Client: What are we starting from, and how does it sit?

Consultant: The target is an acyl carrier protein from Actinomycetes, and the binder is a nanobody, numbered sequentially along its chain. All structures and binding outcomes here are computed, not measured.

Client: The target sequence is: MPESTTGLRERVTGIISDQFDVPSERIRPEATFADLDLDSLALIELAAVLEEELDVQVTDQSVTMNDTLGKVLELLEAKGAAS

The starting nanobody is: QVQLQESGGGSVQAGGSLRLSCVASGSTFSPDIMDWYRQAPGKQRELVAGITSSGFAAYGDFVKGRFTISRDNAKNTVYLQMDSLKPEDTAVYYCAARFPVGRGRFEAYWGHGTQVTVSS

Folding the sequences together gives this model.
């Protein structure tokens, strides 16, 4: 149980925090990427890093700055990023 | 040495369409990200669209569904389909290819740009 969905959120939070120097407490599922001061380039770069780090593909999807971290987590889970 | 070659620019009437292409060569690896940027006279260069090797795409707010980015990984080629063009879309459009350099950072290589002119 602790290694499944919760582990994915923690990994993604760590990646975002490291990549963009965003405090972890701001990185919550209901936050939009705009709320974290991330732009469209940051989203593209984030997607590339997540695909490599989590060994998944987020094909045929698009995300905007107004989408939430929760949406990204759902997309990653649907692509088999969960254990 | 990575090289990028844009094509497909030109002049079109407002409401028309253009399709831009860009091929990246000179690397044994496909770029993680390929992008289109544009720069109009007197304005800052701005992101139009970007796409990862898996097909994840993001668009600049001004696009509003009018442009579509796609890529062919086998050819290291990115495309930008531009529909419903407006005079404010007039700009030089640049292709970029981004390769990882660690810790979530990327090094970008740029093309020479292709002119798009939209007449009212």
């Amino acid at each position: 149980m602790p290694e499944s969905t919760t582990g994915l959120r923690e990994r993604v939070t760590g990646i975002i925090s490291d990549q963009f120097d965003v405090p972890s407490e701001r990185i919550r599922p209901e936050a939009t990427f705009a709320d974290l001061d991330l732009d469209s380039l940051a989203l593209i770069e984030l997607a590339a890093v997540l695909e490599e780090e989590l060994d998944v593909q987020v094909t045929d999807q698009s995300v905007t700055m107004n989408d939430t971290l929760g949406k990204v987590l759902e997309l990653l889970e649907a692509k088999g990023a969960a254990s | 040495q990575v090289q990028l070659q844009e094509s497909g620019g030109g002049s079109v009437q407002a409401g028309g369409s253009l399709r831009l292409s860009c091929v990246a060569s000179g690397s044994t690896f496909s770029p993680d990200i390929m992008d289109w940027y544009r720069q109009a006279p007197g304005k800052q260069r701005e992101l139009v669209a970007g796409i990862t090797s898996s097909g994840f795409a993001a668009y600049g707010d001004f696009v509003k569904g009018r442009f579509t980015i796609s890529r062919d990984n086998a050819k290291n080629t990115v495309y930008l389909q531009m529909d419903s063009l407006k005079p404010e879309d007039t700009a030089v459009y640049y292709c970029a290819a981004r390769f990882p350099v660690g810790r979530g950072r990327f090094e970008a290589y740029w093309g020479h740009g292709t002119q798009v002119t939209v007449s009212s």

Consultant: The nanobody's I33, in CDR1, and F106, in CDR3, lie against the target helix bearing E45 and A48. Framework residue L47 touches target S40 and L41, while CDR2 reaches the target loop around V58 and Q61. The best design at any point is the template for the next round.

Client: If a variant with T52S, S54T and G104L were built, would it beat the starting design?

Consultant: Probably not; it is predicted to fall short. In the template, T52 rests on target A48, S54 hydrogen-bonds to target E51, and the G104 backbone bonds to target Q19. The variant has no reliable pose, so no single substitution can be blamed.

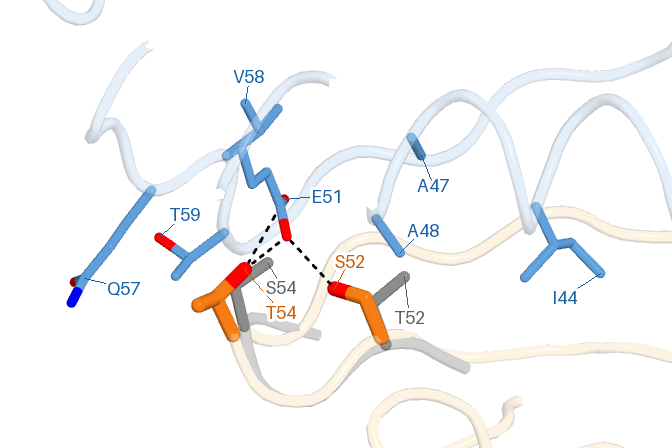
S54T and T52S near target A48, E51 and Q57, with old side chains gray, new ones orange and target residues blue. In every panel, a dashed line is a polar contact in that particular model; the text goes by what most predictions agree on, which may be fewer bonds.

Client: How would you characterise the impact of D32N, A57Y and P100R on the bound state?

Consultant: It is predicted to be stabilised, so all three enter the template. N32 removes a negative charge near target E52. Y57 trades a backbone bond to target Q61 for packing on S62. Where proline made no lasting contact, R100 forms salt bridges with target E52 and E53. Better charge matching plausibly helps, though the credit cannot be divided.

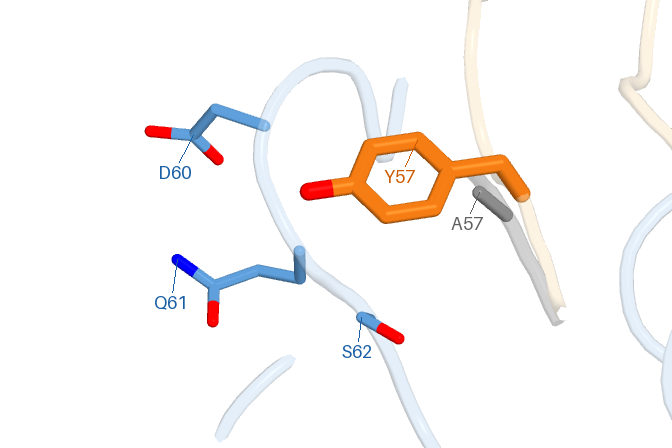
A57Y beside target D60, Q61 and S62.

Client: Evaluate S53Y: better binder, worse, or equivalent?

Consultant: Predicted to be about equivalent, so the template stays. This CDR2 serine has no stable contact, and tyrosine only grazes target E51.

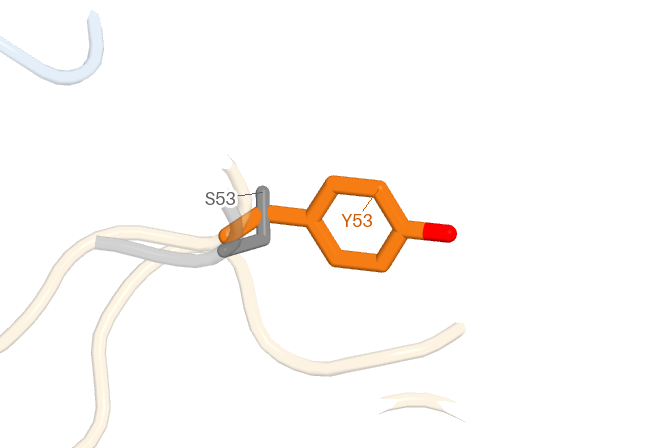
S53Y, with no target residue near enough to draw.

Client: Do S54I and G55A strengthen or weaken the complex?

Consultant: They weaken it in the prediction. Isoleucine packs against target E51 and V58 but lacks the hydroxyl that bonded to E51. A55, like the glycine, only skims the target loop, and the F56 backbone loses its bond to target V58. Packing may be a poor exchange for those hydrogen bonds.

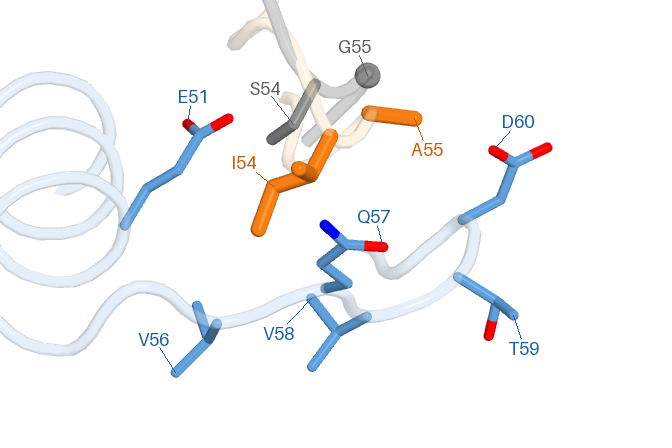
S54I and G55A near target E51, V58 and D60.

Client: Give me a call on F106A: keep, cut, or indifferent?

Consultant: Cut; predicted binding worsens. The ring covers target E45, A48 and V49, whereas alanine holds no contact. R100 also loses its salt bridge to target E53, suggesting that the ring helps seat CDR3.

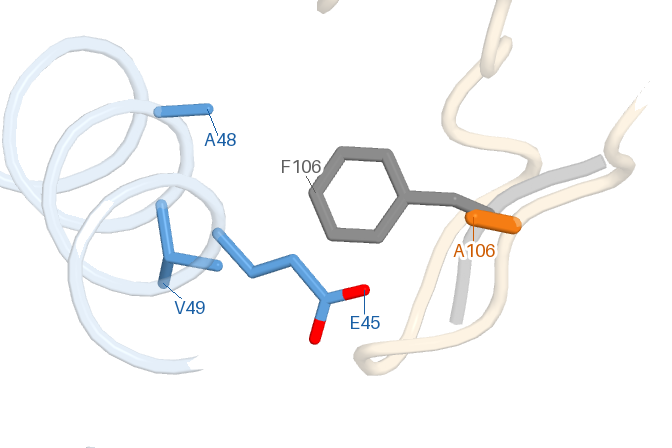
F106A opposite target E45, A48 and V49.

Client: Would I33Y, F56L and F106N together outdo the template?

Consultant: Probably not; they are predicted to fall far short, with no dependable pose. I33 and F106 cover the target helix around A48, and F56 sits on target A47, V58 and V63. Altering all these nonpolar contacts together obscures which matters most.

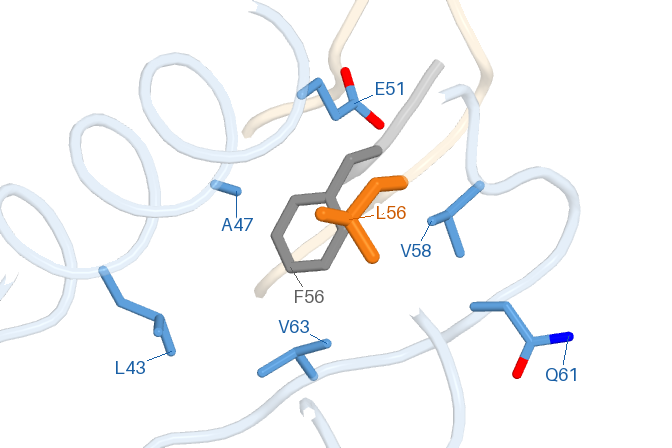
F56L among target A47, V58 and V63.

Client: What do Y57S and F106H do to the bound state?

Consultant: They are expected to destabilise it. S57 gives up packing on target S62 but makes backbone bonds to Q61 and V63. The smaller, more polar H106 only brushes target E45 and A48, a loss that may outweigh those bonds.

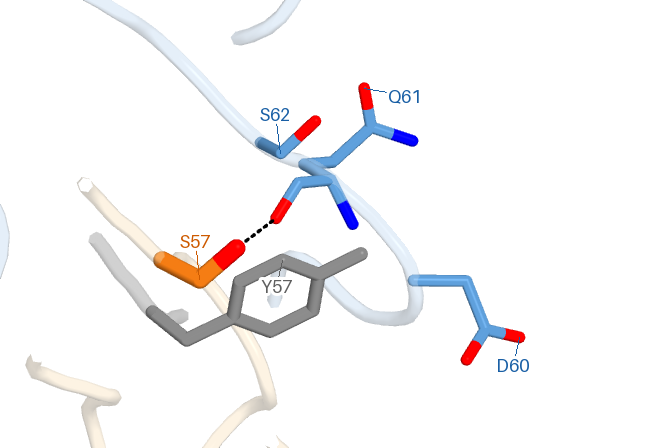
Y57S beside target D60, Q61 and S62.

Client: Is I33D better, worse, or equivalent?

Consultant: A worse binder, by prediction. Isoleucine packs on target I44, E45 and A48; aspartate scarcely reaches A48, and R98 loses its salt bridge to target E45. An acid likely suits neither the nonpolar patch nor the neighbouring glutamate.

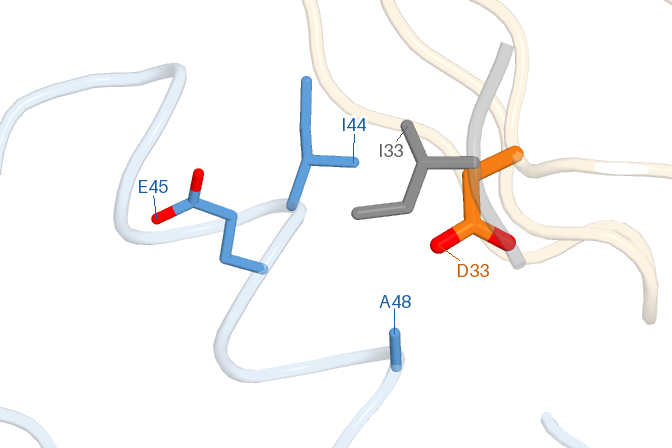
I33D facing target I44, E45 and A48.

Client: Is the complex stronger or weaker with D35Y, G55A and F106R?

Consultant: Far weaker in the model, with no convincing pose. D35 lies at the fringe of target L41 and I44, and G55 skims the target loop. Larger residues might crowd those spots while F106's ring is lost, but the causes are inseparable.

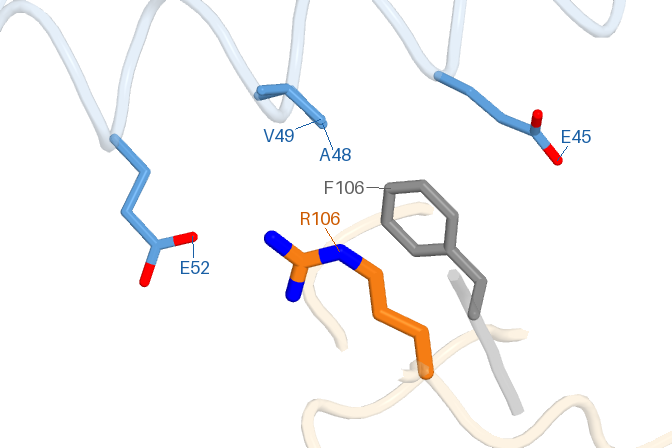
F106R laid onto the template's pose, near target E45, A48, V49 and E52.

Client: Keep or cut G50Y?

Consultant: Cut; predicted binding is far worse. This CDR2 glycine lightly touches target I44, and with tyrosine no credible pose emerges. There is probably no room for a ring.

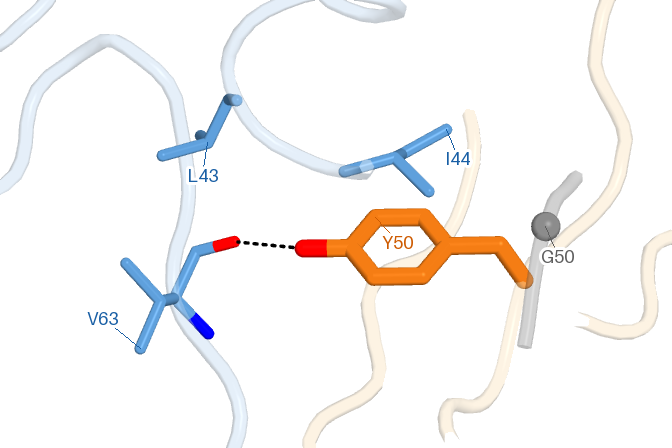
G50Y near target L43, I44 and V63.

Client: If R98E were built, would it beat the template?

Consultant: Probably not; they are predicted to be about even, so R98 stays. Its salt bridge with target E45 gives way to like charges side by side, although packing on E45 persists. R103 also loses its bridge to target D18. The contacts don't explain why this costs so little.

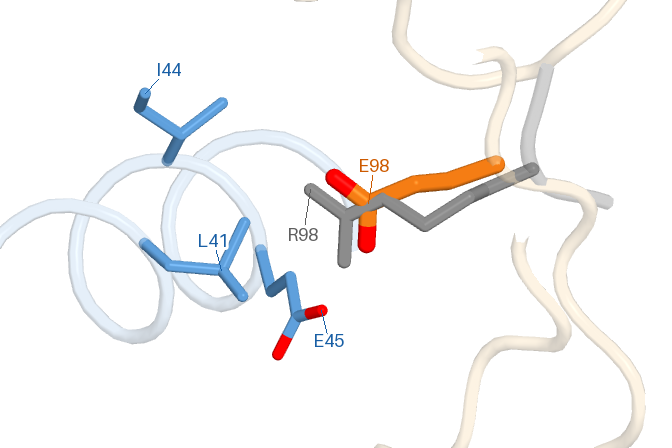
R98E beside target L41, I44 and E45.

Client: How do Y57R, R103Q and F106I affect the bound state?

Consultant: The prediction is that they destabilise it. R57 still packs on target S62 and makes backbone bonds to Q61 and V63. But Q103 loses the salt bridge to target D18, and I106 holds none of the ring's contacts, so CDR3 is the likelier source of trouble.

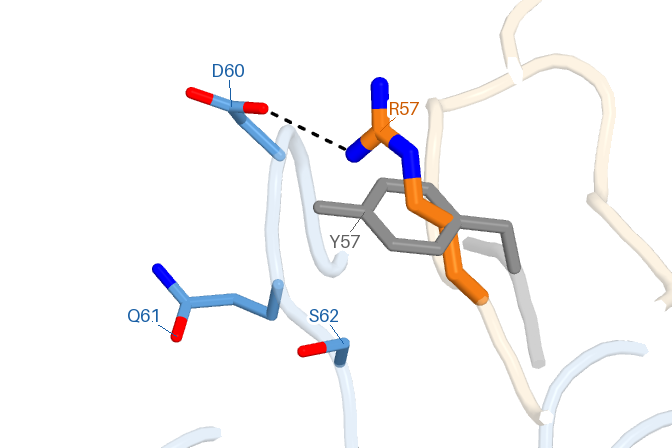
Y57R beside target D60, Q61 and S62.

Client: Evaluate A58Y, R98G and G104D.

Consultant: A far worse binder is predicted, without a trustworthy pose. In the template, A58 packs on target I44, R98 pairs with target E45, and G104 bonds to target Q19. Crowding, a more flexible CDR3 or added negative charge could each contribute.

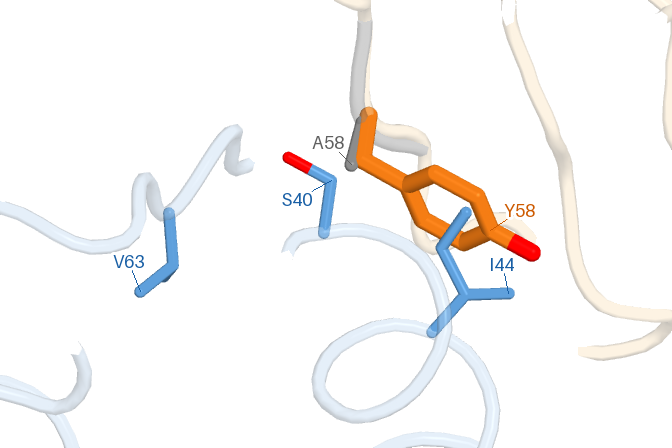
A58Y laid onto the template's pose, near target S40, I44 and V63.

Client: Does F56V strengthen or weaken the complex?

Consultant: It is predicted to strengthen it, and joins the template. Valine keeps the packing on target A47, V58 and V63. Its own backbone bond to V58 goes, but S54 now bonds to that target residue's backbone, and G55 to that of target Q61. The smaller side chain may let CDR2 settle closer.

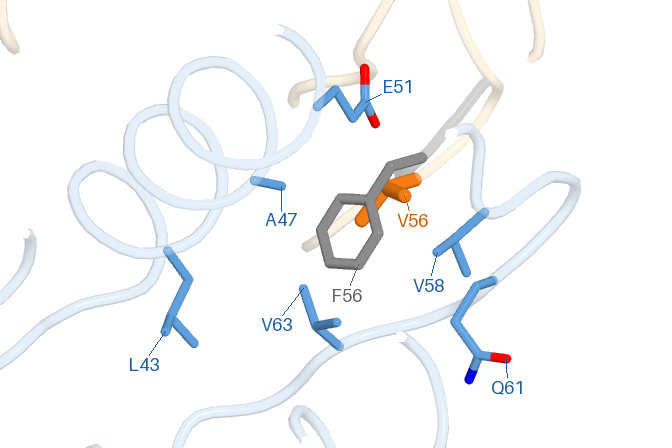
F56V among target A47, V58 and V63.

Client: What is your call on S53Y with G104R?

Consultant: Keep both; predicted binding improves. Y53 only grazes target E51, as serine does in this template. R104 replaces glycine's backbone bond to target Q19 with salt bridges to D18 and D21. Since S53Y alone made little difference earlier, the arginine is the likelier contributor.

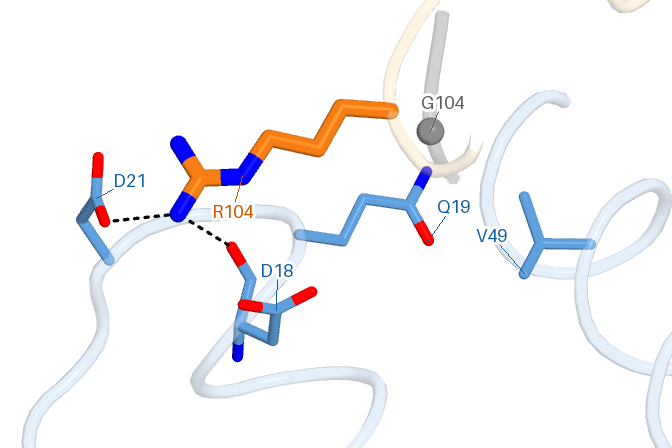
G104R near target D18, Q19 and D21.

Client: Would a variant with Y57Q, R100H and R104V beat the template?

Consultant: Probably not; it is expected to fall far short. Q57 loses tyrosine's packing along target D60 to S62. H100 touches target E52 and E53 without salt bridges, and V104 rests on target Q19 instead of pairing with the nearby acids. G55's backbone bonds go too, so both CDR2 and CDR3 seem to loosen.

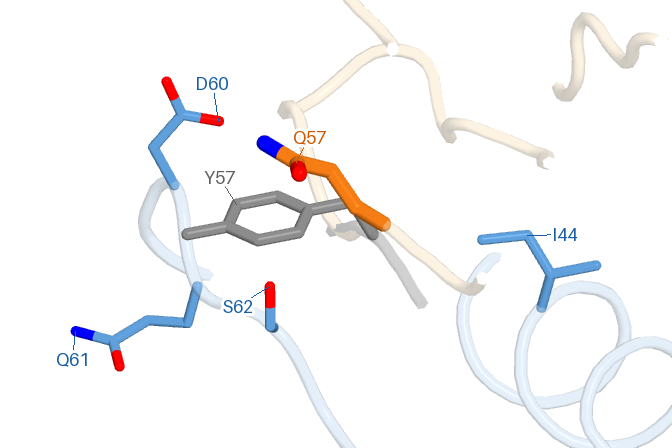
Y57Q beside target D60, Q61 and S62.

Client: What is the impact of Y57N on the bound state?

Consultant: It is destabilised in the model. Asparagine keeps the backbone bonds to target Q61 and V63 and hydrogen-bonds to S62, but loses the packing on D60 and Q61. The ring's broad surface appears more useful than that extra polar contact.

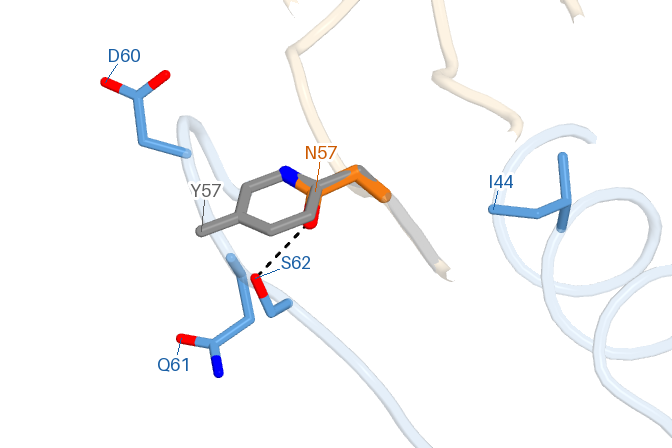
Y57N beside target D60, Q61 and S62.

Client: Are S30R, I33L and E107V together better, worse, or equivalent?

Consultant: A better binder is predicted, so all three are carried forward. Leucine covers target I44, E45 and A48, just as isoleucine does. Positions 30 and 107 make no lasting contact before or after, but their substitutions make the nanobody more positive, which may suit this acidic target. The contacts don't single out a cause.

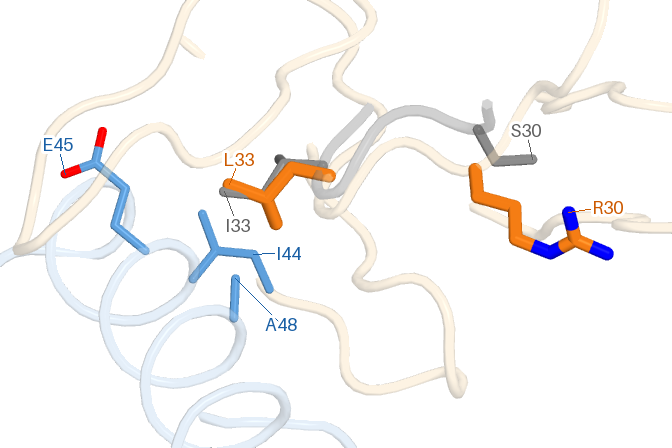
I33L and S30R, with target I44, E45 and A48.

Client: Do L33A, D35P and G55R strengthen or weaken the complex?

Consultant: They are predicted to weaken it greatly, leaving no reliable pose. Alanine probably cannot cover L33's patch, proline may distort the strand near target I44, and arginine could disturb G55's backbone bonds to target D60 and Q61. None is isolated here.

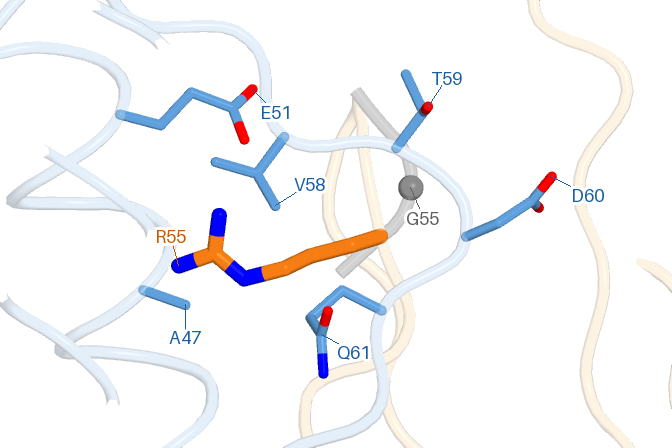
G55R laid onto the template's pose, near target T59, D60 and Q61.

Client: Which design comes out best overall?

Consultant: The template carrying S30R, D32N, I33L, S53Y, F56V, A57Y, P100R, G104R and E107V. It is predicted to bind far better than the start, with a confidently modelled interface. Its sequence is: QVQLQESGGGSVQAGGSLRLSCVASGSTFRPNLMDWYRQAPGKQRELVAGITYSGVYAYGDFVKGRFTISRDNAKNTVYLQMDSLKPEDTAVYYCAARFRVGRRRFVAYWGHGTQVTVSS

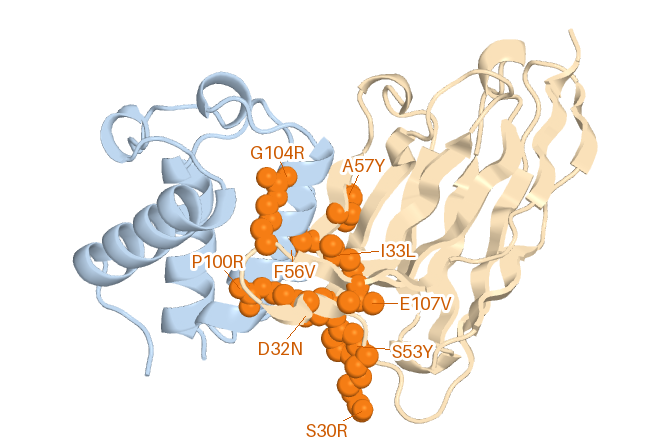
The final complex, with the target pale blue, the nanobody pale orange and side chains that differ from the start as orange spheres.

Client: So what does this target want from a binder?

Consultant: The predictions favor nonpolar cover for the target helix around I44 and A48, from leucine or isoleucine at nanobody position 33 and phenylalanine at 106. Along the target loop from V58 to V63, they favor a compact valine at 56 and tyrosine at 57, with S54 and G55 supplying hydrogen bonds.

They also favor arginines in CDR3. R100 pairs with target E52 and E53, while R104 ends up paired with target E45 rather than D18 and D21, so its exact partner is uncertain. Positions 53 and 98 appear more tolerant. The predictions argue against bulk at 50, an acid at 33, and shrinking the side chain at 57 or 106.